A phenylalanine on a strand with exposed backbone marked this site on the target, a MaoC-like domain-containing protein. All structures described here were computed, and each change was judged by its predicted interface, with nothing measured.

Target sequence: MTTVEAPVADIIGQNAKYYEELEVGQEWVTPRRTIAEADIVLFTAVTGDQNPVHTDEEFAKKSVFGARLLHGPAVFAIATGLEFRLGIKEGTAIAFLGMTWDMRGPVIAGDTLHVRQRVTSKRETKKPTAGIVFFHVAVENQRGEVVQEGEWKVMMKRKPGLAS

Starting minibinder, 87 residues: GLEDLSPEELEELREEMREKYNSEFNRLMRIFNNLMGLDLDEYLDEDDFDYDGFDEDDLGLSMEEFLEKFRDFMIDMMNFYSDYFYV

This is the structural model for those sequences.
Amino acid sequence: MTTVEAPVADIIGQNAKYYEELEVGQEWVTPRRTIAEADIVLFTAVTGDQNPVHTDEEFAKKSVFGARLLHGPAVFAIATGLEFRLGIKEGTAIAFLGMTWDMRGPVIAGDTLHVRQRVTSKRETKKPTAGIVFFHVAVENQRGEVVQEGEWKVMMKRKPGLAS
Amino acid sequence: GLEDLSPEELEELREEMREKYNSEFNRLMRIFNNLMGLDLDEYLDEDDFDYDGFDEDDLGLSMEEFLEKFRDFMIDMMNFYSDYFYV
Repeated sequence: MTTVEAPVADIIGQNAKYYEELEVGQEWVTPRRTIAEADIVLFTAVTGDQNPVHTDEEFAKKSVFGARLLHGPAVFAIATGLEFRLGIKEGTAIAFLGMTWDMRGPVIAGDTLHVRQRVTSKRETKKPTAGIVFFHVAVENQRGEVVQEGEWKVMMKRKPGLAS
Repeated sequence: GLEDLSPEELEELREEMREKYNSEFNRLMRIFNNLMGLDLDEYLDEDDFDYDGFDEDDLGLSMEEFLEKFRDFMIDMMNFYSDYFYV
């Protein structure tokens, strides 16, 4: 492995939050994003998941869903992109440590999604430079229904100076 | 089908999903973070990891081996979802 001899200076986003700046109960709502048929086609191509519920309009319109479905994992992936647009983790998130995640409802082209994210708990790590923040994350559609949700566990930078 | 399940049966199925796939995803994230040079043991104790039965040999995987393992996980999860949930 080649190590970087001179690390790039940390770039901290204008709206980024350090561990100490995140309070339990704090909540954000992302911008909305409409799901296009192209999203389904792209995710099929990336994953190779050719299940006709995603790829065959004649099959899908006869299903209980009436339309081709976006892949469940694609909804999660889109949610991470929507969440990033909040800017609160830009440069301050160290690592995604894990999650719980429930898939609760379908997503089809034409659905418009946003993410609601709330801090549920925080705890320190063995090193004073980082802390763990738990976020409840819900993907909601245009009808106010939660289509996916869970808890994201993220290691966040702490403010310099307190760590010194 | 999924449309025939009672609320109690749906919640039992969601719990099965959490046990089977969330734990494995979290194991994969530990491997990935170590591959990216983040030594999680410096920050976390073993009870901070939300899974049982971690195979320490997996920390020796190459990036290519990890990606294959992650791909297999994704395929397995997608197949399970297509049988029970909104694929």

That phenylalanine was the target's Phe96. The binder's first helix lay along its strand, a long acidic binder loop faced the target's Arg123, Lys126, Lys127 and Lys153, and the third helix rested against the target's Pro73 and Met103. All changes were made in the binder.

The first candidate, Tyr86Ile in the third helix, left predicted binding about the same. The tyrosine had leaned on the target's Phe65, whereas isoleucine found no lasting partner, suggesting that this aromatic contact was dispensable. The starting design was kept.

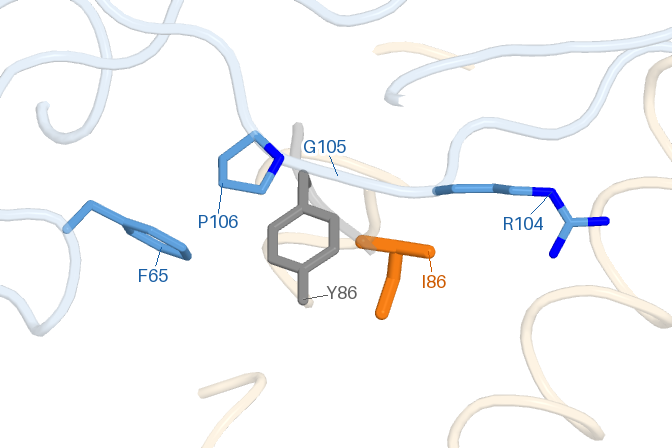
Tyr86Ile, with the old side chain gray, the new one orange, and the target's Phe65, Arg104, Gly105 and Pro106 blue. These views use one predicted model apiece and draw its polar contacts as dashes; some don't hold up in repeat predictions, and the text doesn't count them.

Val87Arg, at the binder's C-terminus, made no appreciable difference to predicted binding and was dropped. Valine had only grazed the target around His54 and Leu69, and arginine held no consistent contact, so its charge apparently went unused.

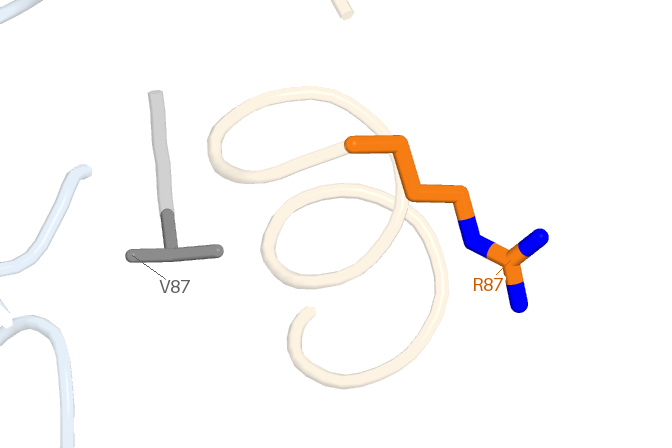
Val87Arg, with the old binder overlaid on the new pose and no target residue near enough to draw.

With Asp41Ser, Glu42Phe and Leu44Arg in the long loop, the next candidate was far less likely to bind, by the model. The backbones of Asp41 and Leu44 had hydrogen-bonded to the target's Lys126, Glu42 had formed a salt bridge with its Lys127, and Leu44 had touched its Ile132. The variant could not be placed reliably. Removing acids and adding arginine beside lysines plausibly hurt, though no single change could be blamed.

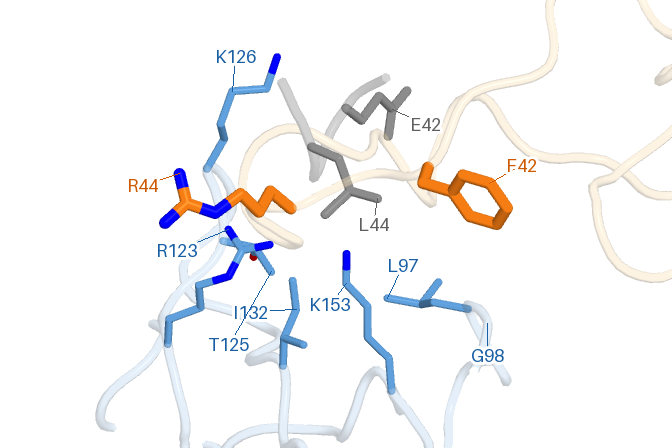
Glu42Phe and Leu44Arg, overlaid on the earlier pose near the target's Leu97, Arg123, Lys126 and Ile132.

Asp48Phe in the long loop, with Ser82Asp and Phe85Trp in the third helix, made predicted binding stronger. Asp48 had formed a salt bridge with the target's Arg123. Phenylalanine instead settled among the target's Leu97, Ile132, Phe134, Arg123 and Lys153, where hydrophobic side chains and the long stems of basic ones suit a ring.

Ser82 had only brushed the target's Asn51, while aspartate sat against it and hydrogen-bonded to the target's His54, despite the like charge of its Asp49 nearby. Tryptophan turned a glancing contact with the target's Met103 into packing against Met103 and Arg104. The credit could not be divided, and all three changes were carried forward as the best design so far.

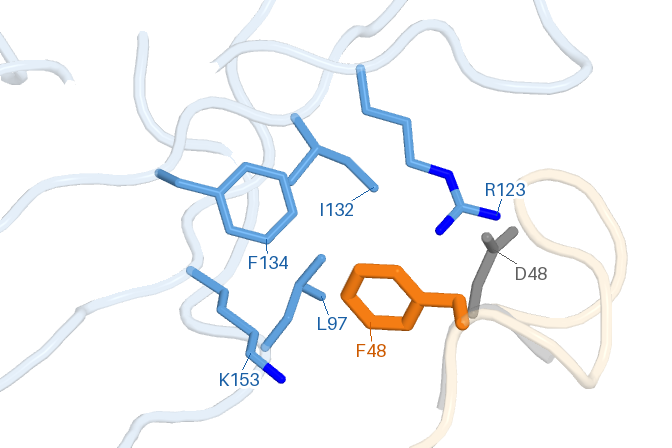
Asp48Phe among the target's Leu97, Arg123, Ile132, Phe134 and Lys153.

Asn26Leu, in the first helix, weakened predicted binding and was not kept. Asparagine had lain against the target's Gly98 and hydrogen-bonded to the backbone of its Met99. Leucine only skimmed the strand, and the binder's Asp50 lost its salt bridge to the target's Lys153. A branched, nonpolar side chain may have been a poor match for exposed polar backbone.

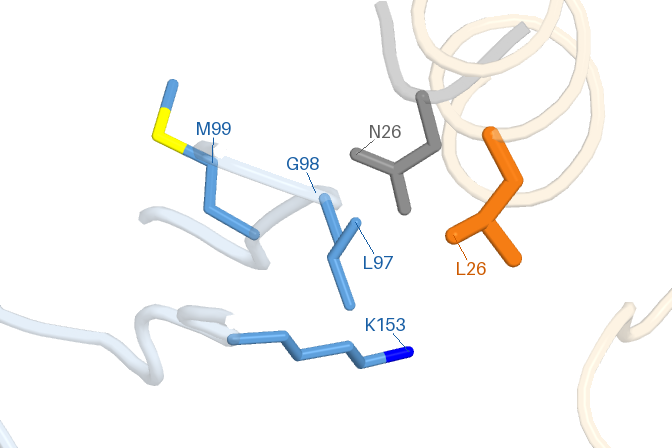
Asn26Leu beside the target's Leu97, Gly98, Met99 and Lys153.

The candidate combining Glu42Asp, Phe48Trp and Tyr86Asn was less likely to bind, by the model, than the best design so far. The shorter acid kept the salt bridge to the target's Lys127. Tryptophan still met the target's Arg123, Ile132 and Phe134 but no longer its Leu97 or Lys153. Asparagine gave up the tyrosine's contacts with the target's Phe65 and Leu69 and its hydrogen bond to the backbone of Gly72. Either aromatic replacement could have contributed, as could salt bridges lost elsewhere in the loop.

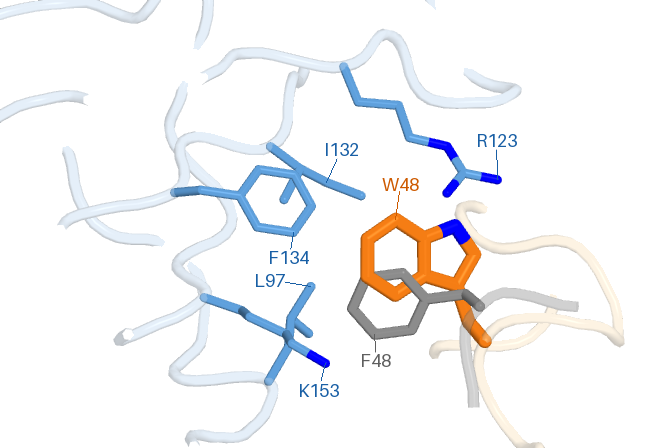
Phe48Trp with the target's Leu97, Arg123, Ile132, Phe134 and Lys153.

Val87Arg was tried again, now on the best design so far, and predicted binding held level. Valine's faint contact with the target's Phe65 gave way to an arginine with no regular partner. The terminus seemed to contribute little, and valine stayed.

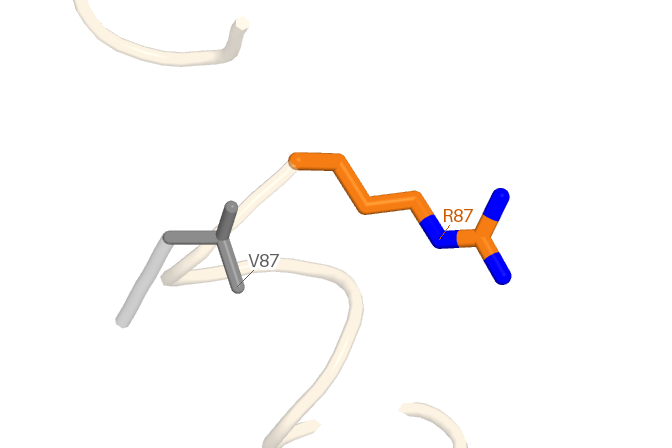
Val87Arg, with the old binder superimposed on the new pose and no target residue within drawing range.

Asn26Gln left predicted binding essentially unchanged and was not adopted. Like leucine, glutamine lost the hydrogen bond to the target's Met99 and made only light contact with the strand. Loss of that bond alone therefore could not explain the leucine result. A polar amide was perhaps easier to accommodate beside the backbone.

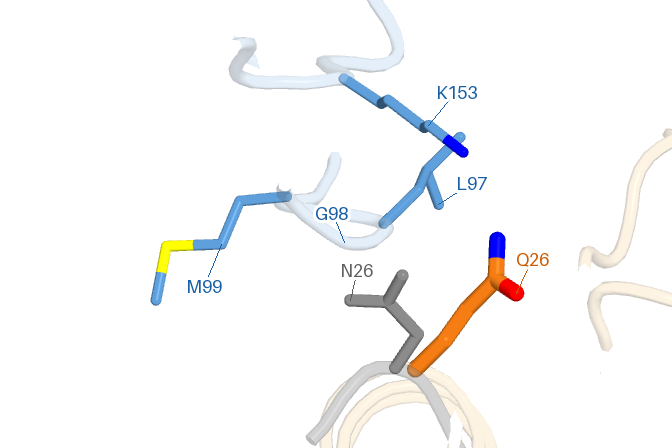
Asn26Gln beside the target's Leu97, Gly98, Met99 and Lys153.

When Asn26Ile, Asp45Tyr and Tyr86Phe came together, predicted binding was much weaker. The changes removed the amide that bonded to the target's Met99, the loop acid paired with its Lys126, and the hydroxyl of the ring lying against its Phe65 and Leu69. No trustworthy pose emerged, so the new contacts were unknown and lost polar pairing remained only a possible cause.

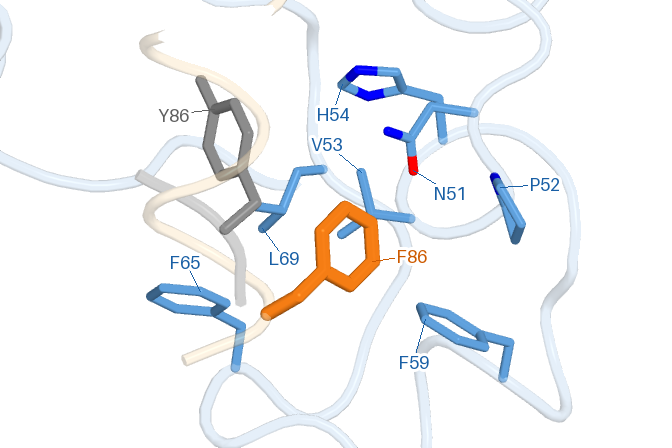
Tyr86Phe, overlaid on the earlier pose near the target's Val53, His54, Phe59, Phe65 and Leu69.

Glu3Ala near the N-terminus, with Glu42Lys and Tyr43Phe in the long loop, gave a candidate much less likely to bind, by the model. Glu3 had hardly reached the target. Glu42, however, had paired with the target's Lys127, and Tyr43 had nestled among its Thr125, Lys127, Ala130 and Met155 while bonding backbone to backbone with Lys126. The binder shifted, none of the new residues held a contact, and the first helix lost contacts with the target's Phe96. Lysine facing lysine was a likely culprit, but it was not tested alone.

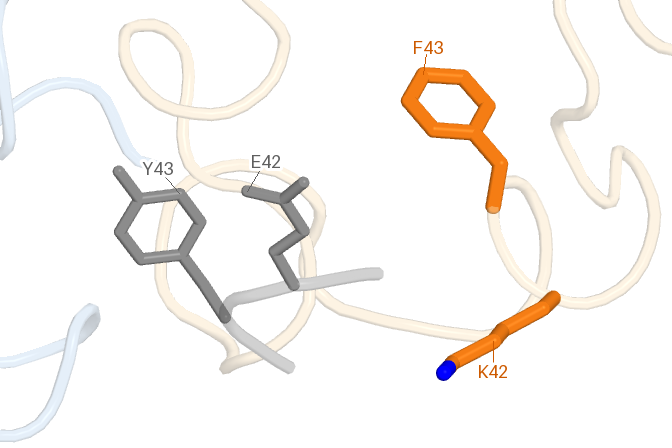
Tyr43Phe and Glu42Lys, with the old binder overlaid on the new pose and no target residue close enough to show.

Arg18Thr, in the first helix, strengthened predicted binding. Arginine had formed a salt bridge with the target's Asp102 but also sat near its positively charged Arg104. Threonine still touched Asp102, and the binder's Arg14 took over the salt bridge. The binder's Asn22 also regained a hydrogen bond to the backbone of the target's Trp101. Less crowding of positive charge may have outweighed the contacts lost elsewhere. This candidate became the best design so far.

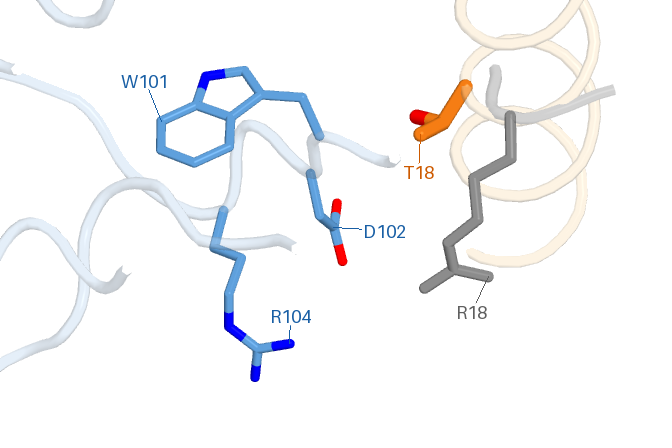
Arg18Thr beside the target's Trp101, Asp102 and Arg104.

With the loop change Asp52Glu, the design was about as likely to bind as before, by the model. Neither acid engaged the target consistently, so the extra length presumably had nothing to reach. Aspartate was retained.

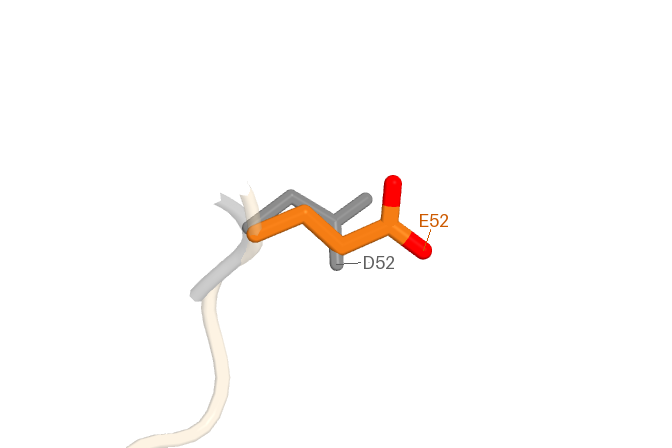
Asp52Glu, with no target residue near enough to draw.

Asn22Tyr, Phe48Tyr and Met74Phe, spread across the first helix, long loop and third helix, made predicted binding far weaker. Asn22 had touched the target's Thr100 and bonded to its Trp101, Phe48 had covered the patch around its Ile132 and Phe134, and Met74 had rested on its Pro73. None of the replacements kept a stable contact. Each was bulkier and may not have fitted, but their effects could not be separated.

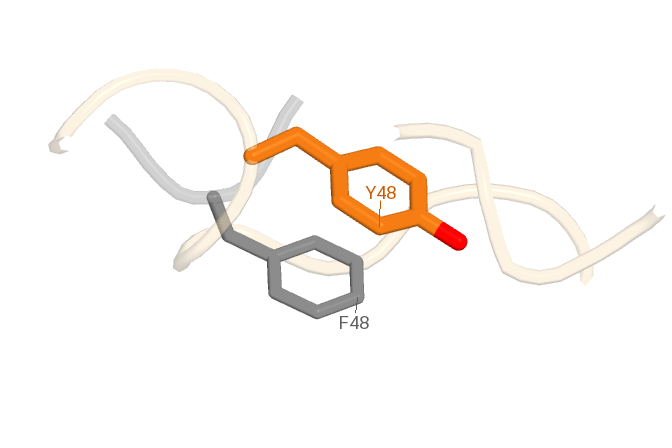
Phe48Tyr, with the old binder superimposed on the new pose and no target residue within drawing range.

Tyr81Asp, in the third helix, scarcely moved predicted binding and was set aside. Tyrosine had packed against the target's Met103, while aspartate only brushed that residue and Gly72. The contacts did not explain why losing the ring cost so little.

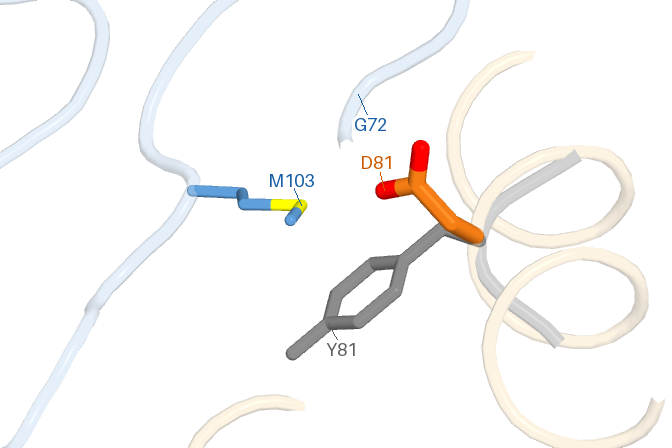
Tyr81Asp near the target's Gly72 and Met103.

After Arg14Asp, in the first helix, predicted binding was much weaker. Arginine had supplied the salt bridge to the target's Asp102, whereas aspartate held no contact. The pose moved, and the binder's Asp45 and Asp47 lost their salt bridges to the target's Lys126 and Arg123. Reversing the charge probably turned attraction to Asp102 into repulsion, so Arg14 stayed.

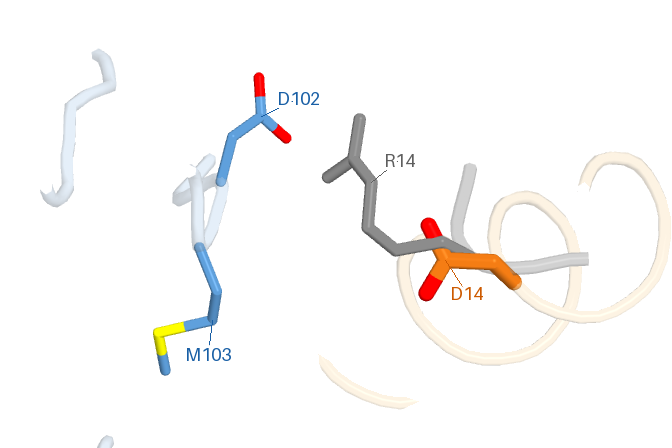
Arg14Asp with the target's Asp102 and Met103.

The best design overall carried Arg18Thr, Asp48Phe, Ser82Asp and Phe85Trp. Its predicted binding was far stronger than that of the starting design, and its interface was modelled with confidence.

Final sequence: GLEDLSPEELEELREEMTEKYNSEFNRLMRIFNNLMGLDLDEYLDEDFFDYDGFDEDDLGLSMEEFLEKFRDFMIDMMNFYDDYWYV

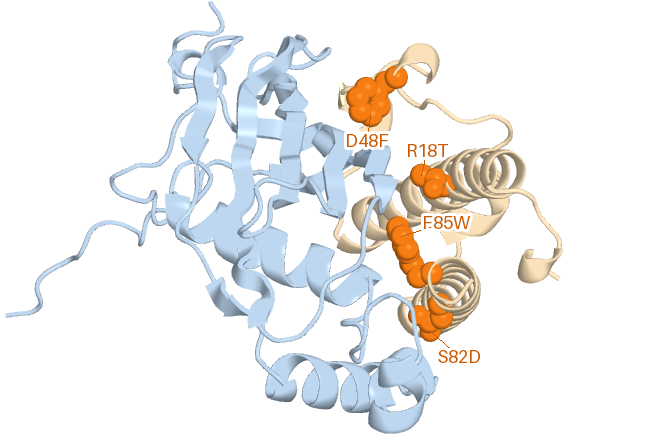
The final complex, with the target pale blue, the binder pale orange and the side chains that differ from the start as orange spheres.

Along the target's strand from Phe96 to Asp102, the predictions favored a helix that combined packing with hydrogen bonds to exposed backbone. The binder's Phe25 and Met29 covered the target's Phe96, while the binder's Asn22, Asn26 and Asn33 supplied the bonds, although glutamine was tolerated at 26. Opposite the target's Asp102, they favored arginine at binder position 14 with a small, neutral threonine at 18.

In the long loop, the favored design kept acids at 42, 45 and 47 facing the target's basic residues, with Leu40, Tyr43, Leu44 and Phe48 providing packing. In the third helix, it had methionines at 74, 77 and 78 against the target's Pro73 and Met103, a hydrogen-bonding aspartate at 82 and a large aromatic at 85. The changes at 48, 82 and 85 were supported only as a group, and binder positions 52, 81, 86 and 87 tolerated the single changes tried.

The predictions disfavored an acid at binder position 14 and leucine at 26. Less certainly, because those changes came in combinations, they also argued against stripping acids from the loop or making it more positive, and against bulkier aromatics at 22, 48 and 74.